Side-chain requirements of a minibinder against aminodeoxychorismate synthase component 2

The target, aminodeoxychorismate synthase component 2 from Bacteroidota, is represented by this sequence: MKILVIDNFDSFTYNLVHYIEHITGVKPDVKRNNEIKAAEAGDYDKICISPGPGLPSEAGITKEVIRLWAPQKSMLGVCLGHQSLAEVFGGTLKNLDTVMHGVSRTVRVLKADMLFANIPERFEAGRYHSWVIDNPGILEVIAEDDDKNIMAVKHPQFNVYGVQFHPESIMTPEGMNIMSNWILKT

The starting design is a minibinder of 92 residues: SLKKLTAAEKADILEVLVKIREEILKAGPGITIEEAMAKHHKIVTAKGLTEDAIFIANLVFEYVLIAIAKGEYKPKSDEEIEKQIDEVEEKN

This is the structural model for those sequences.
Amino acid sequence: MKILVIDNFDSFTYNLVHYIEHITGVKPDVKRNNEIKAAEAGDYDKICISPGPGLPSEAGITKEVIRLWAPQKSMLGVCLGHQSLAEVFGGTLKNLDTVMHGVSRTVRVLKADMLFANIPERFEAGRYHSWVIDNPGILEVIAEDDDKNIMAVKHPQFNVYGVQFHPESIMTPEGMNIMSNWILKT
Amino acid sequence: SLKKLTAAEKADILEVLVKIREEILKAGPGITIEEAMAKHHKIVTAKGLTEDAIFIANLVFEYVLIAIAKGEYKPKSDEEIEKQIDEVEEKN
């Protein structure tokens, strides 16, 4: 199993790398969004798209990788990566009235899914964002916070998931289990 | 995997976290989480840490971010930071 992490210049990309290595026993390849061509992502079985600053339009090859490989590859988008999935699949973003930086908030699972296998229906998760998905486009909403902001999505046909929260944060106790579900169960 | 950090790696992590502490103190109590994260990213990137060292530095720094977000941040001495590096390594 070959895993690519697309690094969108995020402070905590290497927490995701560490989690993936812990789960699989193999260090994933890490490439910044300006270091490879989108076609090269085709050498991998699973693609994790990191958080990062700014908006999806500013994230290098990220949206092109999603367009090209989502029909064939397993994907997980985290924060900015999750937002990039929405934009590719017909969705829109909105700015939050209350910025979520360095806070823990409850996430509620809305639908049974392998991403959340053996995860409590309500769990705490770390938040570091000022944007959320407004319209999910064709993506299915599978989790929300208590304000009904979208916290997780899946593609109705492709093996493609997004999470707004940070599974790699110390504020997300279930984060390793969610990552393990993505890698091993989806 | 859980690899023990070398003494050199721990010294590099301490240097990075001390620099970040000094930048946060210089910015003052009005520092935003976004500003603190940008300073951390810049300093970590410039140092050239190993991947295992980056992971541990990030975990220690996230406790700083949480304290800032709660309005409870108190700077730690170099010795306290060094102890925290060891505690975080042991747990991970």

The site includes a target helix bearing Ser11, Phe12, Tyr14, Asn15 and His18, strand residues His101, Gly102 and Tyr128, and a loop bearing Ser169, Ile170 and Met171. The binder covers it with its second and third helices. All structures and binding effects described here come from computation, and none has been measured experimentally. Each mutant is built on and compared with the current lead, initially the starting design.

With F61H, in the binder's third helix, predicted binding is stronger. Phe61 only grazes the target's Phe12, His61 makes no lasting target contact, and the binder's Leu65 eases away from the target's Tyr128. These contacts do not explain the gain, though a smaller, more polar ring may sit better beside the interface. This mutant becomes the current lead.

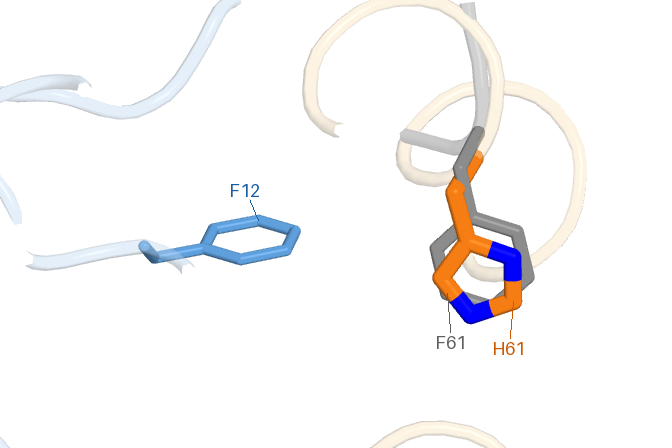
F61H beside Phe12, with the old side chain in gray, the new one in orange and the target's residues in blue. Here and below, any dashes link polar atoms that lie close in one sampled model; a bond that most other predictions lack is treated as absent in the text.

Y63K leaves predicted affinity essentially unchanged. Tyr63, also in the third helix, rests against the target's Ile170, which the lysine only brushes. The aromatic contact therefore seems to contribute little, and the lead retains tyrosine.

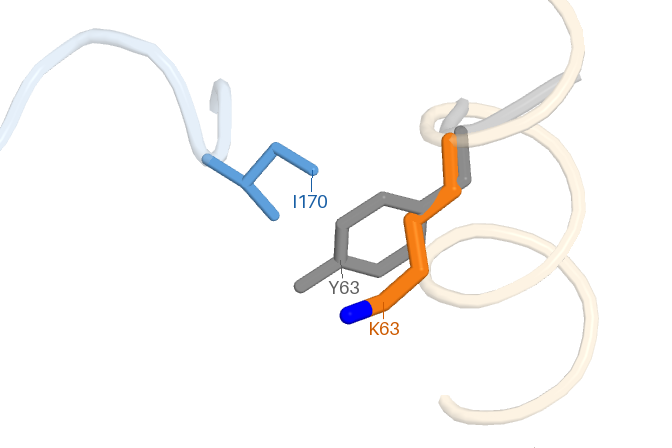
Y63K with the target's Ile170.

For L65A, computed binding goes down sharply. Leu65 lightly touches the target's Phe12 and Tyr128, whereas alanine has no persistent contact, and the binder's His41 trades packing against the target's Phe9 for Ser11. Such small differences hardly account for the loss. Leucine may fill space that supports neighbouring side chains or the binder's own helices, and it stays.

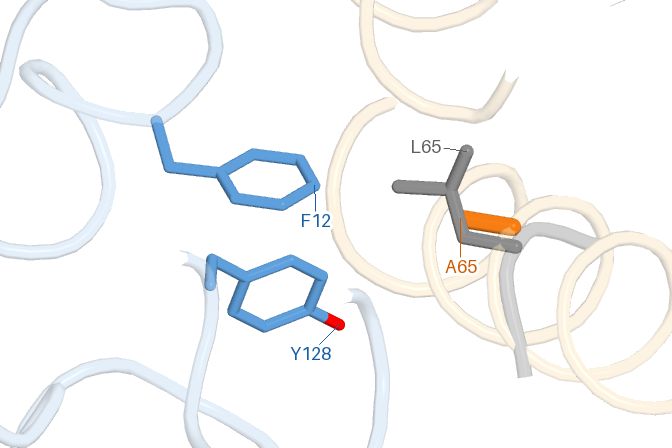
L65A with the target's Phe12 and Tyr128.

E62N makes predicted binding much weaker. From the third helix, Glu62 packs among the target's Phe12, Tyr128, Ser169 and Ile170, and hydrogen bonds to Tyr128, Ser169 and the Ile170 backbone. With asparagine, no reliable bound arrangement emerges. A shorter, neutral side chain probably cannot reproduce this network, and the mutation is dropped.

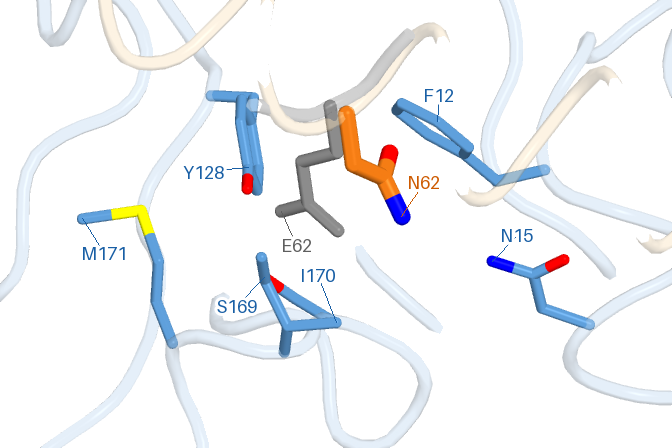
E62N among target residues including Tyr128, Ser169 and Ile170.

When N58Q and E62Y are combined, predicted affinity decreases steeply. Asn58, a turn before Glu62, hydrogen bonds to the target's Asn15 and Ser11 backbone and lies against Ser11 and Phe12. Glutamine lengthens this side chain, while tyrosine replaces the carboxylate at 62 with a bulky ring. Either could disturb closely fitted polar contacts, but the mutant cannot be placed with confidence and the effects cannot be separated. Neither mutation is kept.

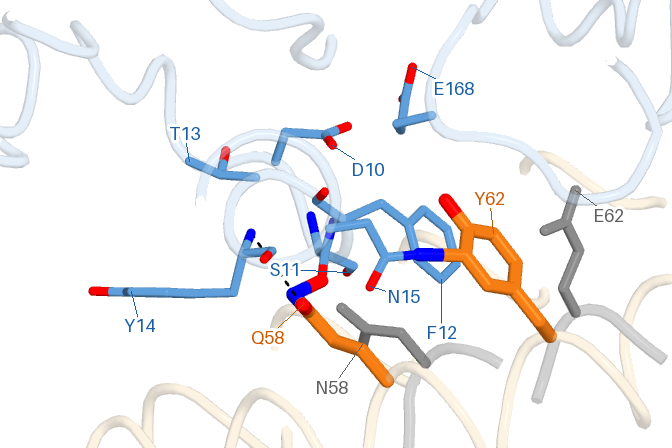
N58Q and E62Y with target residues including Ser11, Phe12, Asn15 and Glu168.

A69L brings a large decrease in predicted affinity. Ala69, farther along the third helix, sits against the target's Gly102, and the leucine mutant has no dependable modelled position on the target. Glycine lets a partner approach its backbone closely, so there is probably room for a methyl group and little more. Alanine remains.

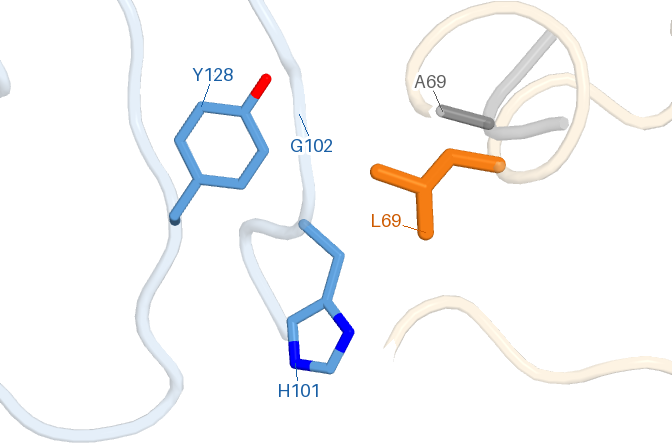
A69L with the target's His101, Gly102 and Tyr128.

With I66Y, computed binding falls a long way. Ile66 nestles against the target's Ile170 and Met171, a natural pairing of nonpolar side chains, whereas the tyrosine mutant yields no trustworthy complex. Its long, rigid ring and hydroxyl may fit this patch poorly, and the lead keeps isoleucine.

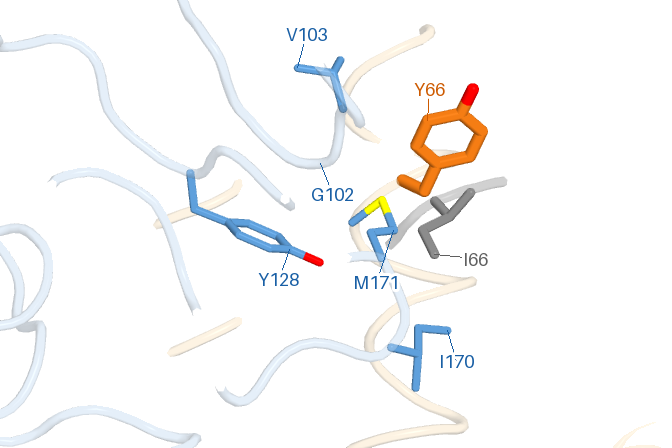
I66Y with target residues including Ile170 and Met171.

E34Q, in the second helix, has no appreciable effect on predicted binding. Both side chains lie against the target's His101, and glutamine adds a hydrogen bond to it, while the binder's His41 gains contact with the target's Ser11. The new bond may merely replace one to water, a reminder that an extra contact need not add affinity. Glu34 is retained.

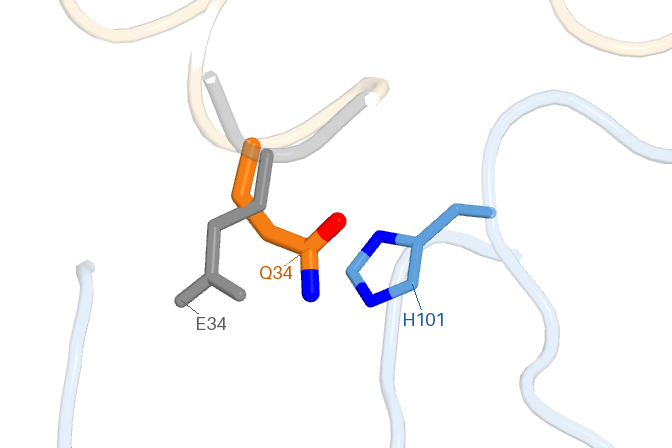
E34Q with the target's His101.

For the pair H40N and F55Q, predicted binding is far weaker. His40, in the second helix, scarcely reaches the target's Ser11 and Phe12, while Phe55, in the third, lies on Asn15 and His18. No convincing bound structure is obtained for the mutant. Losing the broad phenyl surface is a plausible cause, but H40N may contribute, and both mutations are set aside.

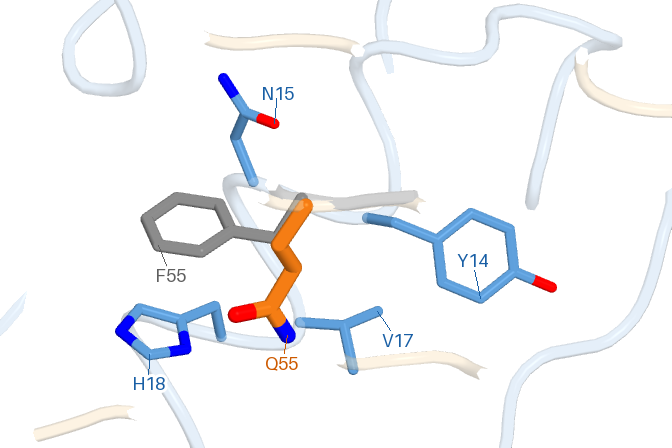
F55Q, laid onto the earlier design's pose, with the target's Tyr14, Asn15, Val17 and His18.

I33V and H41Y are introduced together in the second helix, and predicted affinity increases. Valine preserves the packing of Ile33 against the target's His101 and Tyr128. Tyrosine, like His41, lies against Phe9 and Asp10, but gives up the hydrogen bonds to Ser11. The larger ring may cover this loop better, although the contacts show no clear gain and neither mutation can be credited alone. Both pass into the current lead.

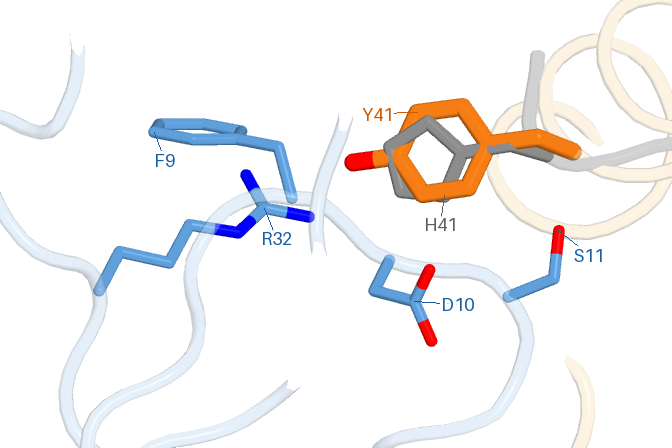
H41Y with the target's Phe9, Asp10, Ser11 and Arg32.

With E51S, early in the third helix, computed binding goes up. Glu51 packs against the target's Tyr14 and Lys27 and forms a salt bridge with the lysine, whereas serine simply hydrogen bonds to it. Meanwhile the binder's Tyr41 gains packing against the target's Asp7 and hydrogen bonds to Asp7 and Arg32. The smaller residue may let the binder settle so that the tyrosine hydroxyl reaches these partners, outweighing the lost salt bridge. Ser51 joins the current lead.

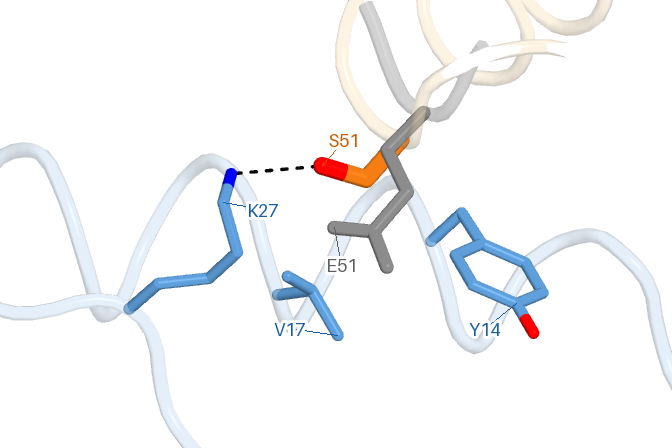
E51S with the target's Tyr14, Val17 and Lys27.

E62Q lowers predicted affinity greatly. Glutamine still hydrogen bonds to the target's Ser169 and Ile170 backbone, but loses its hydrogen bond to Tyr128 and its packing against Tyr128 and Ser169. The binder's Val33 also parts from Tyr128. Since glutamine matches glutamate in length, reach alone seems insufficient: the site probably needs a charged carboxylate, with both oxygens accepting hydrogen bonds. Glu62 stays.

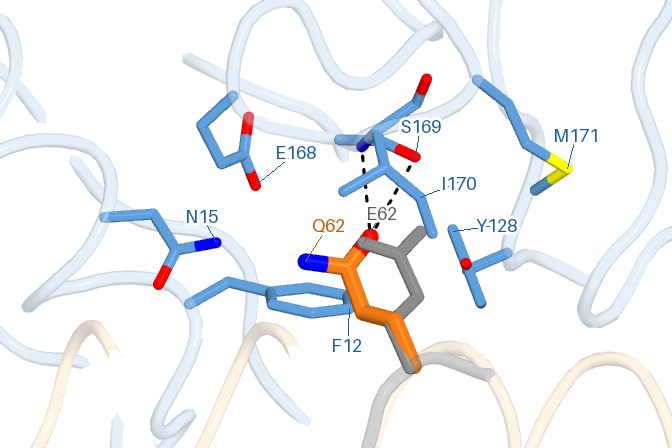
E62Q among target residues including Phe12, Tyr128, Ser169 and Ile170.

After S1A, computed binding is about the same. At the binder's N-terminus, serine and alanine alike just skim the target's His22, suggesting that the hydroxyl matters little. The lead is unchanged.

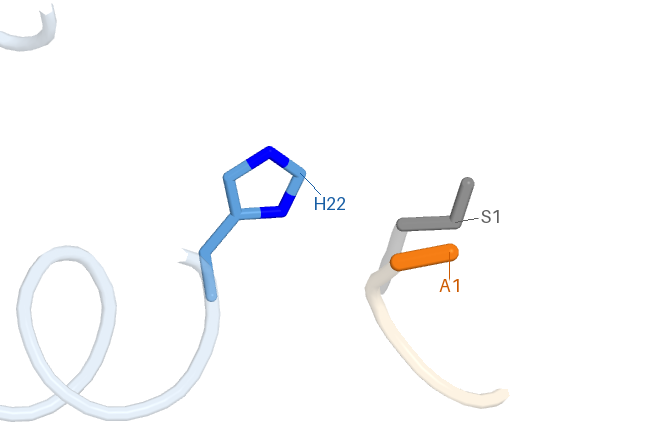
S1A with the target's His22.

Combining S1N with E62N leaves predicted binding much weaker. The mutant has no credible placement, so neither the glancing contact of Ser1 with the target's His22 nor the Glu62 network can be followed. E62N alone caused a large loss in an earlier lead and is probably sufficient here, leaving the effect of S1N unknown. The pair is discarded.

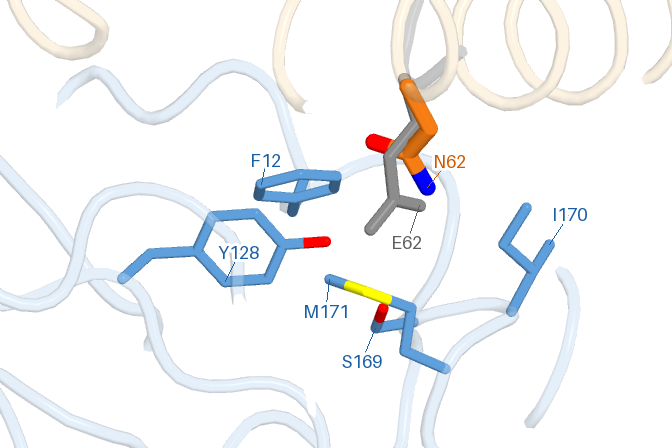
E62N with the target's Phe12, Tyr128, Ser169, Ile170 and Met171.

Under E62P, predicted affinity decreases markedly. Proline holds none of the glutamate's contacts and may also distort the helix. The binder shifts: its Val33 and Met37 leave the target's Tyr128, and its Glu34 leaves His101. New hydrogen bonds from binder His40 to target Ser11 and binder Asp52 to target His18, with binder Thr45 packing against Tyr14, evidently do not compensate. The mutation is not adopted.

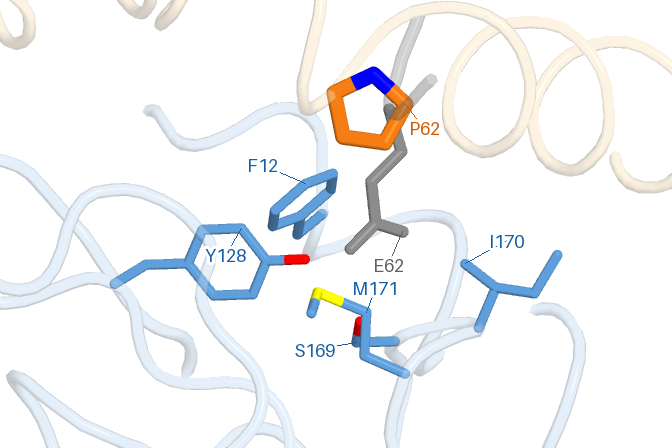
E62P with the target's Phe12, Tyr128, Ser169, Ile170 and Met171.

With S1T and F55M together, computed binding goes down heavily. Threonine loses the faint contact with the target's His22. Methionine still meets Asn15 and His18, but not Tyr19, which Phe55 also reaches in this lead. Given the tolerance of S1A, replacing a flat ring with a flexible chain is the likelier cause, though F55M is not tested alone. Neither mutation is carried forward.

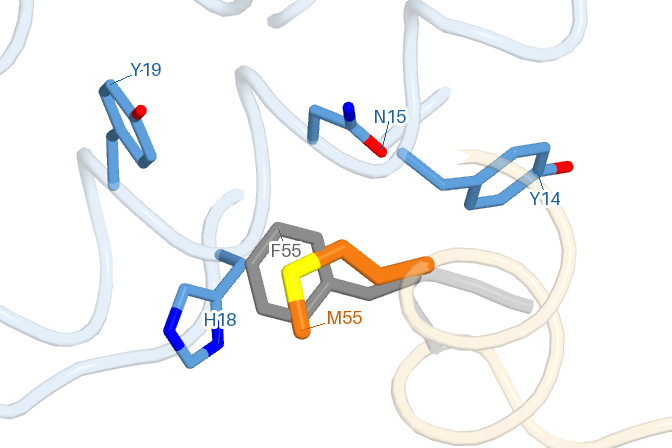
F55M with the target's Tyr14, Asn15, His18 and Tyr19.

The best design overall carries I33V, H41Y, E51S and F61H. Its predicted binding is far stronger than that of the starting design, and its interface is modelled with confidence. Its sequence is: SLKKLTAAEKADILEVLVKIREEILKAGPGITVEEAMAKHYKIVTAKGLTSDAIFIANLVHEYVLIAIAKGEYKPKSDEEIEKQIDEVEEKN

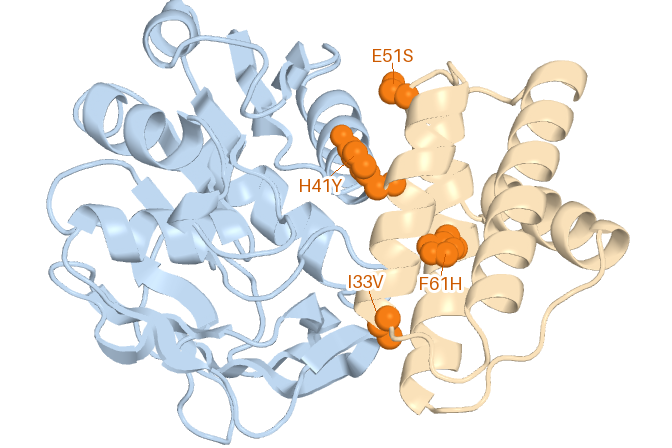
The final complex, with the target in pale blue, the binder in pale orange and side chains that differ from the start as orange spheres.

Against this target, the predictions most clearly favor glutamate at binder position 62, hydrogen bonding to the target's Tyr128, Ser169 and Ile170 backbone. Nearby they favor leucine at 65, an aliphatic side chain at 66 against Ile170 and Met171, and a small residue at 69 over Gly102. Along the target helix, they support keeping the binder's Asn58 for hydrogen bonds to Ser11 and Asn15, and its aromatic Phe55 over Asn15, His18 and Tyr19, although both were changed only in pairs.

The preferred combination also has histidine at 61, a small polar residue at 51 beside the target's Lys27, and, introduced jointly, valine at 33 against His101 and Tyr128 and tyrosine at 41 reaching Asp7 and Arg32. Binder positions 1, 34 and 63 tolerate the single substitutions tried without predicted benefit. The predictions argue against replacing Glu62, even with glutamine, against trimming Leu65, and against adding bulk at 66 or 69.